The target was a protein from Rhodospirillales containing a carboxymuconolactone decarboxylase-like domain. Its site was a largely nonpolar surface of helices and adjoining loops, edged by exposed backbone groups that could form hydrogen bonds.

Target sequence: MSPFTLHTKDTAPVGSHGVMDAYMEKFGFVPNLIGMMSQSPATTQGYAQTYALLDETDFTPAEQQLLFLTVSRANECTYCVAAHTLAGKMMGLDEATISAVREGRPILDPKLAALSEFALKIVAKRGNVSRDDVSDFLTAGYTNAQILEVLLAVATKSISNYMNHIAETPLDPAFLASAWSARSQAA

The starting design was a 64-residue helical minibinder: NEAARQLARFALSIAKHAKTERQKEALLRIVDNLAEEVRRQSPDDGDDREELEEMIRETRRAAR

In silico complex, binder last:
Amino acid sequence: MSPFTLHTKDTAPVGSHGVMDAYMEKFGFVPNLIGMMSQSPATTQGYAQTYALLDETDFTPAEQQLLFLTVSRANECTYCVAAHTLAGKMMGLDEATISAVREGRPILDPKLAALSEFALKIVAKRGNVSRDDVSDFLTAGYTNAQILEVLLAVATKSISNYMNHIAETPLDPAFLASAWSARSQAA
Amino acid sequence: NEAARQLARFALSIAKHAKTERQKEALLRIVDNLAEEVRRQSPDDGDDREELEEMIRETRRAAR
Repeated sequence: MSPFTLHTKDTAPVGSHGVMDAYMEKFGFVPNLIGMMSQSPATTQGYAQTYALLDETDFTPAEQQLLFLTVSRANECTYCVAAHTLAGKMMGLDEATISAVREGRPILDPKLAALSEFALKIVAKRGNVSRDDVSDFLTAGYTNAQILEVLLAVATKSISNYMNHIAETPLDPAFLASAWSARSQAA
Repeated sequence: NEAARQLARFALSIAKHAKTERQKEALLRIVDNLAEEVRRQSPDDGDDREELEEMIRETRRAAR
């Protein structure tokens, strides 16, 4: 059983209402992720602020979703893989790339592959990437600032990915068609 | 139908801020699939169907 309540604005702490309103405007509904997180206004505000700051970077909307999808897949978060599959499509991330990330296969576009690979290495090595890893990222056409902005994306999704594991956040109806499982066990 | 309503609202919100032709094309494709699903799920439910169809039309207009 989840230790958290799936809040609506009517039941959520007042300090979370601003974020809930912002997500209603941006997404057209309040995602269950935000409803579950809203028990902590500080966490909800922190998550929303770091998420929104990715829009201030030189990453395109599709690249932002690739980062979120990559990190969520690496952390095996079923909720966020489903959500960022749909958001990725809506932001113009191509379906072959989405499929490759979901299934752990190589991405065909070399620049997007370099972005996803760098993010995977950051997560897997807890930041202890090699000079060659950094050089590969920069050589693919990304900048020193974008190294730090990958860290921003990792930090953002760590909050949501880990909370969703603890809370067992249910998929919103909109995300059901994009559902994903990290593993299937033979019966 | 909650899934269709959420998809329609999400698509409309994104369409109002779509910046590239690739994004607009992807949104229109999603909206076309949604229109087919709405017809299939609620053929005789006039109020819910009308609301969803209006959101779909609004999304198409915004994405052009």

Three stretches of the target formed most of the site: K26 to F29, L86 to G92, and P173 with A174. The binder's first helix ran across all three, while its second lay beside the target's M90, M91 and G92. All structures and binding effects described here came from computer modelling, not from measurement.

The first variant combined E2V, Q6K and S13Y in the first helix, and its predicted engagement with the target faded sharply. Originally the binder's E2 rested on the target's P173, while Q6 and S13 hydrogen-bonded to the target's backbone at A174 and K26, respectively. The variant could not be placed reliably on the target. Disrupting those bonds was a plausible cause, but no single substitution could be blamed.

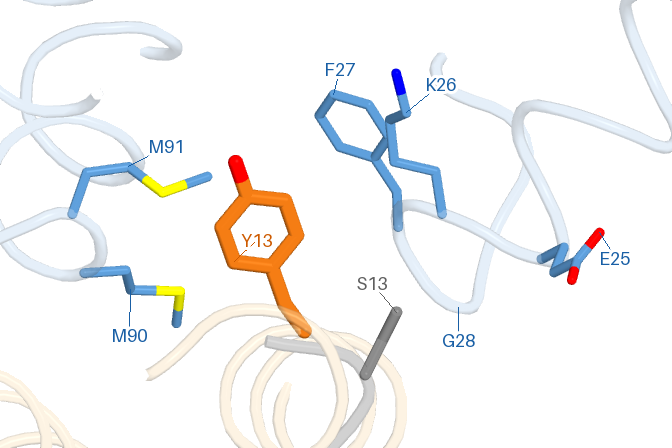
S13Y, laid onto the earlier design's pose near the target's K26, F27 and G28, with the old side chain gray, the new one orange and target residues blue. Only one of the repeated predictions is pictured each time, with dashes for its possible hydrogen bonds; the text follows the consensus of the predictions, so the two can differ.

With L7T, also in the first helix, the binder's modelled hold tightened greatly, and this variant became the running best. Leucine had pressed against the target's L86 and A174, whereas threonine only grazed the target's M90 and A174. Less contact was therefore preferred, perhaps because leucine had crowded the interface and a shorter side chain let the helix settle.

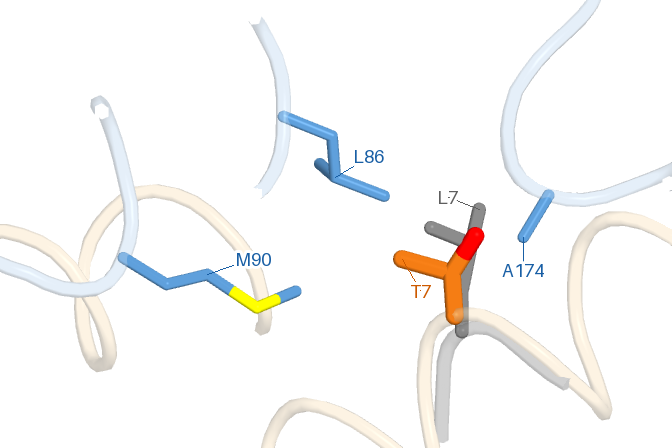
L7T beside the target's L86, M90 and A174.

For F10L, midway along that helix, predicted binding was preserved, and the running best stood. Phenylalanine had lain among the target's F27, L86, A87 and M90, with a backbone-to-backbone hydrogen bond to F27. Leucine kept only the packing against F27 and M90, suggesting that this hydrophobic patch did not require an aromatic ring.

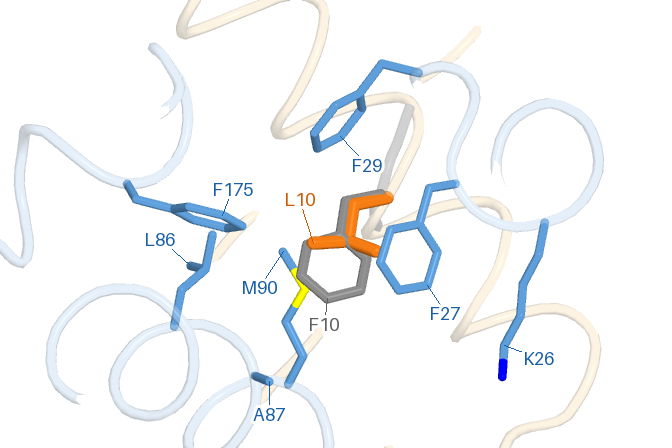
F10L among the target's F27, L86, A87 and M90.

Once I14Y was made, a turn further along, the binder was expected to grip far more loosely than the running best. Tyrosine retained isoleucine's contacts with the target's M90 and M91 and also reached A87. Neighbouring binder residues gained contacts too, but the binder's F10 lost its backbone bond to the target's F27. The large ring may have forced the helix into a poorer fit.

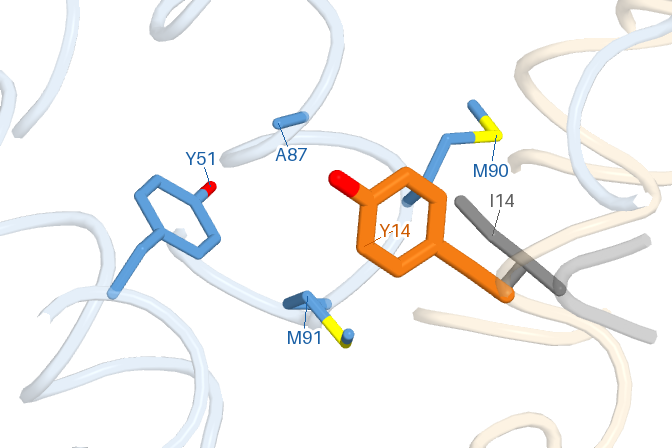
I14Y with the target's Y51, A87, M90 and M91.

The next variant carried E2Q, A3L and F10M, and its computed engagement faded. Binder positions 2 and 3 still leaned on the target's P173. Methionine preserved phenylalanine's contacts and added the target's F29, while the binder's A11 drew against the target's M90. These contacts did not explain the decline, and the three substitutions could not be separated here.

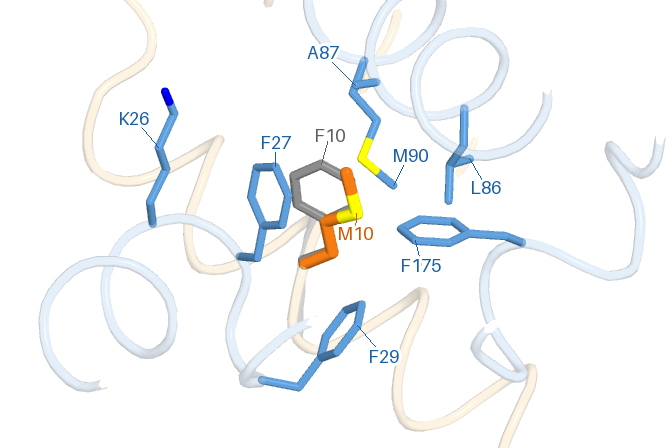
F10M, one of this variant's substitutions, near the target's F27, F29, L86 and M90.

With Q6I alone, the predicted hold loosened drastically. The binder's glutamine had lain against the target's F29, P173 and A174 and hydrogen-bonded to the A174 backbone; with isoleucine, no dependable pose emerged. Isoleucine branches close to the backbone and has no polar tip, so it probably could supply neither the reach nor the bond.

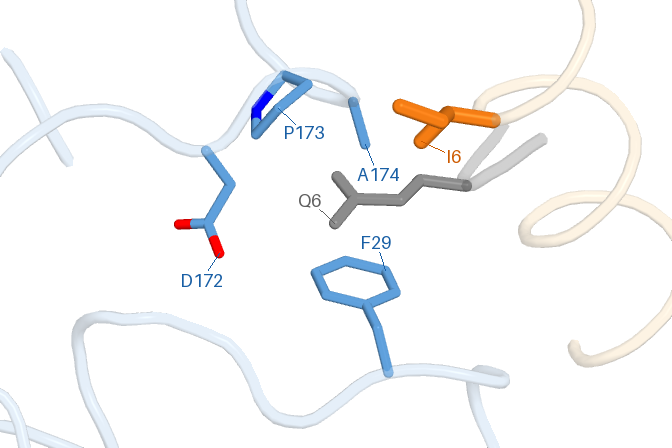
Q6I near the target's F29, P173 and A174.

For A3Y, near the start of the first helix, modelled binding was diminished. Alanine had sat against the target's P173, and tyrosine extended that contact to A174. The extra surface brought no benefit, which hinted that a small side chain suited this close approach to the target's proline.

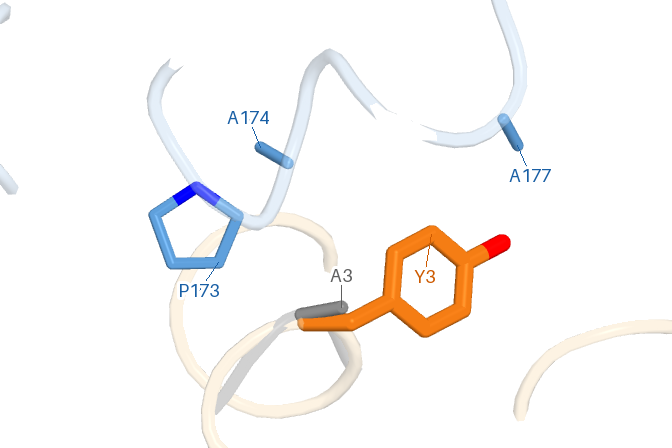
A3Y beside the target's P173, A174 and A177.

Once A11V was made in the same helix, the predicted grip was far looser than that of the running best. Alanine had only brushed the target's M90, whereas valine packed against it, and the binder's F10 traded the target's A87 for F175. Valine may have wedged the helix out of position, and it is also a poorer helix former than alanine.

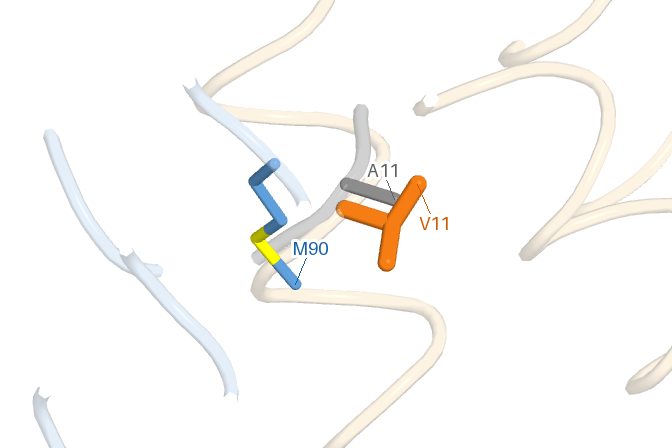
A11V next to the target's M90.

In the second helix, the Q23M variant's computed engagement remained steady, and it was not carried forward. Glutamine had rested on the target's M91; methionine did likewise and also reached P61. Added hydrophobic contact at this edge of the site apparently counted for little.

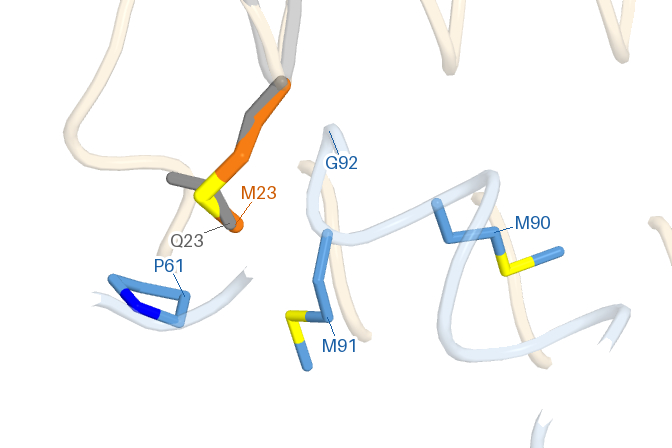
Q23M near the target's P61, M90 and M91.

With L52I, in the third helix, the modelled hold tightened, giving a new running best. Neither leucine nor isoleucine made any persistent contact with the target, so the interface offered no explanation. A change in how the binder's own helices packed together was one possibility.

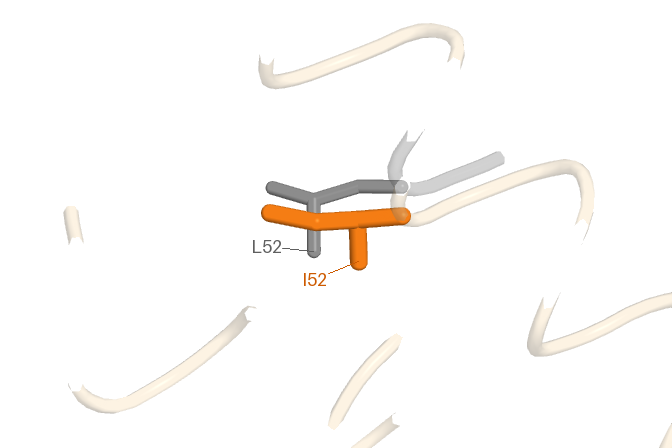
L52I in the binder, with no target residue close enough to be drawn.

For F10M, now made alone on the design carrying L7T and L52I, predicted binding was enhanced, and the substitution joined the running best. Methionine kept the backbone bond to the target's F27 and the packing against F27, L86, A87 and M90, and it added F29. The binder's S13 also shifted its hydrogen bonding from the target's E25 and K26 backbone to that of G28.

A long, flexible side chain may have followed this patch better than either a rigid ring or the shorter leucine. The earlier decline with F10M thus pointed toward E2Q or A3L, although that variant had also lacked L52I.

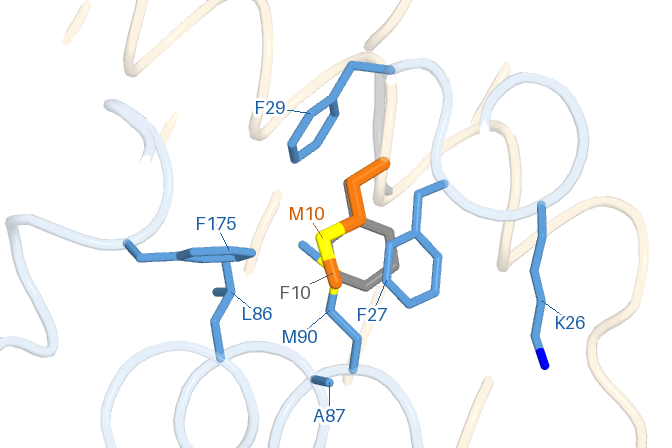
F10M among the target's F27, F29, L86, A87 and M90.

Once Q6A, T7I and Q23Y were made together, the binder was expected to grip far more loosely than the running best. Beforehand, its Q6 had bonded to the target's A174 backbone, T7 had skimmed the target's L86, M90 and A174, and Q23 had met the target's M91. Afterwards, the binder's placement was uncertain. Losing Q6 and enlarging position 7 were both suspect given earlier variants, but neither was isolated here.

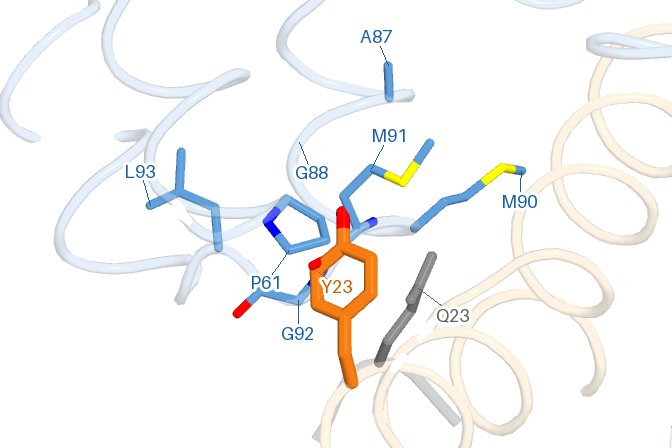
Q23Y, laid onto the earlier design's pose near the target's P61, M90, M91 and G92.

The variant combining E2K, A3F and S13D saw its predicted engagement fall steeply. The binder's E2 and A3 had both touched the target's P173, while S13 had lain against the target's F27 and bonded to the G28 backbone. No convincing pose remained. Aspartate cannot ordinarily donate a hydrogen bond as serine does, and phenylalanine put another ring at position 3, but their shares in the loss, and lysine's, were unknown.

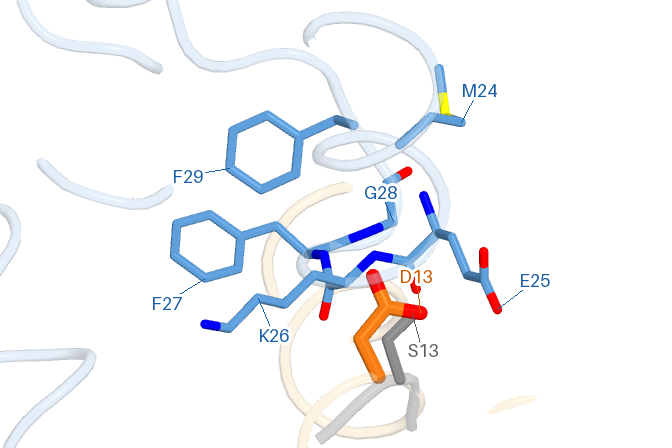
S13D, laid onto the earlier design's pose near the target's K26, F27 and G28.

With R9E, in the first helix, the modelled hold was essentially unchanged, and arginine stayed. Both side chains lay against the target's G28. Tolerance of a charge reversal suggested that this contact relied on the side chain's nonpolar stem more than on its charged end.

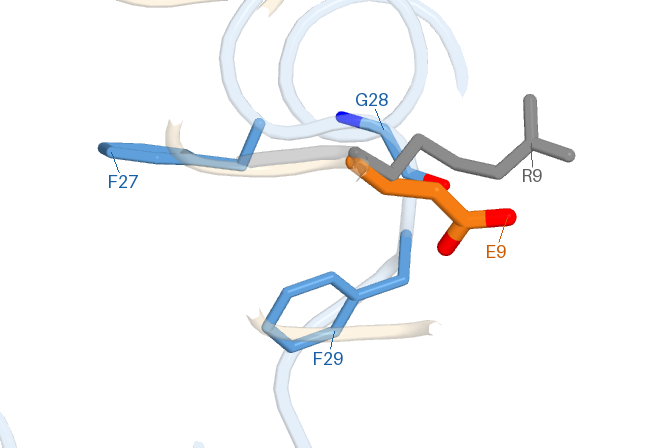
R9E beside the target's F27, G28 and F29.

For Q41G, in a binder loop, computed binding was preserved, and the substitution was not kept. Neither residue made lasting contact with the target, and the loop seemed able to absorb glycine's extra flexibility.

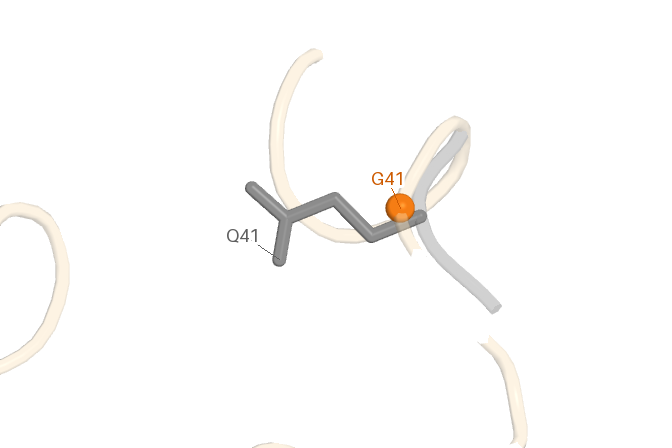
Q41G in the binder, with no target residue near enough to be shown.

Once R22Q, A26G and I30V were made in the second helix, the predicted grip was tighter than that of the running best, and all three were carried forward. Glutamine kept arginine's hydrogen bond to the target's G92 backbone and also nestled against that residue. Glycine brushed the target's K89 and M90, where alanine had brushed K89 and G92, and valine retained isoleucine's packing against K89 and M90.

Meanwhile, the binder's M10 lost its backbone bond to the target's F27, so that bond was apparently dispensable. All three new residues were smaller and may have let the second helix sit closer, though none could be credited individually.

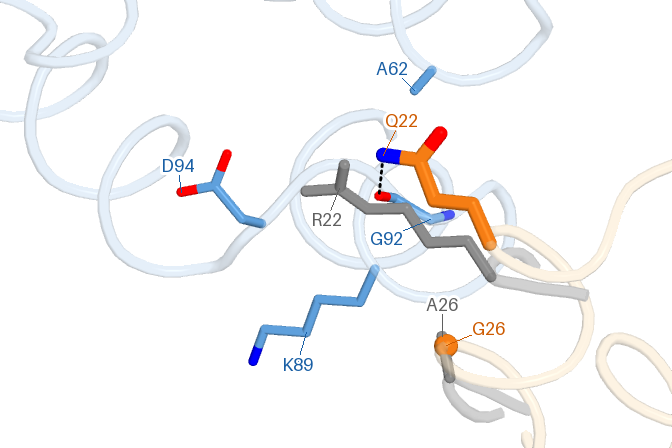
R22Q and A26G near the target's A62, K89, G92 and D94.

The Q23E variant's modelled engagement remained steady, leaving the running best in place. Glutamate kept glutamine's contact with the target's M91 and added P61, and the backbone bond between the binder's M10 and the target's F27 returned. As with methionine at this position, reaching P61 brought no evident gain.

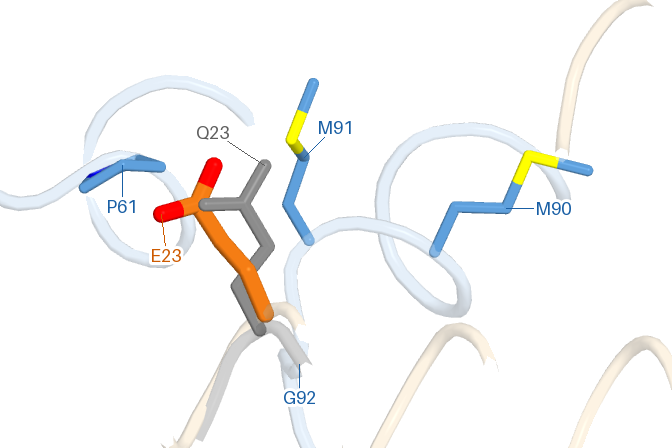
Q23E near the target's P61, M91 and G92.

With V31A, in the second helix, the predicted hold was about the same, and valine was retained. Neither residue consistently touched the target. The binder's T7 came to rest against the target's L86, a rearrangement with no apparent effect on the outcome.

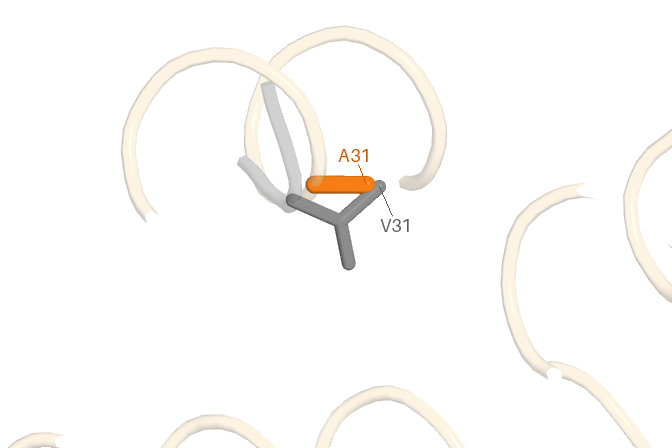
V31A in the binder, with no target residue close enough to be drawn.

The best design overall carried L7T, F10M, R22Q, A26G, I30V and L52I. It was predicted to bind far better than the starting design, with a confidently modelled interface.

Final sequence: NEAARQTARMALSIAKHAKTEQQKEGLLRVVDNLAEEVRRQSPDDGDDREEIEEMIRETRRAAR

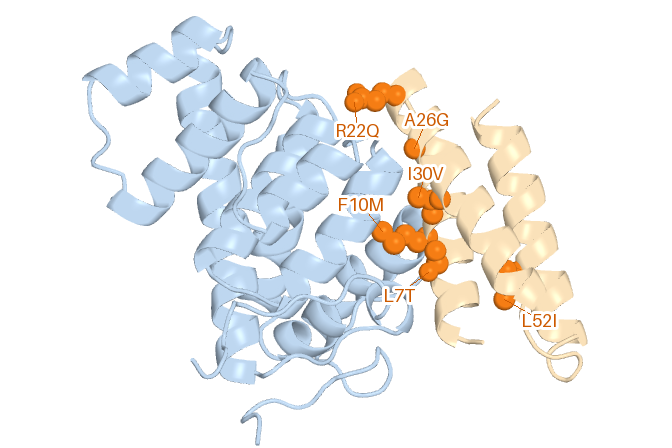
The whole final complex, with the target pale blue, the binder pale orange and the side chains that differ from the start as orange spheres.

The predictions favored a binder whose first helix lay snugly across the site. At binder position 6 they favored glutamine, which touched the target's F29, P173 and A174 and bonded to the A174 backbone; every variant lacking it lost a reliable pose. At position 10 they favored flexible, hydrophobic methionine, spanning the target's F27, F29, L86, A87, M90 and F175. Around these, compact residues fared best: alanine at 3 and 11, threonine at 7, and isoleucine at 14 against the target's M90 and M91. Serine at 13 supplied a bond to the target's G28 backbone, though it was never changed alone.

On the binder's second helix, the predictions favored Q22, G26 and V30 as a set, with Q22 bonding to the target's G92 and V30 joining the binder's L27 against the target's M90. Binder positions 9, 23, 31 and 41 tolerated the single substitutions tried, and isoleucine at 52 helped from outside the interface. The main things to avoid were replacing the binder's Q6 and adding bulk at positions 3, 7, 11 or 14, where larger side chains made more contact yet gave weaker predicted binding.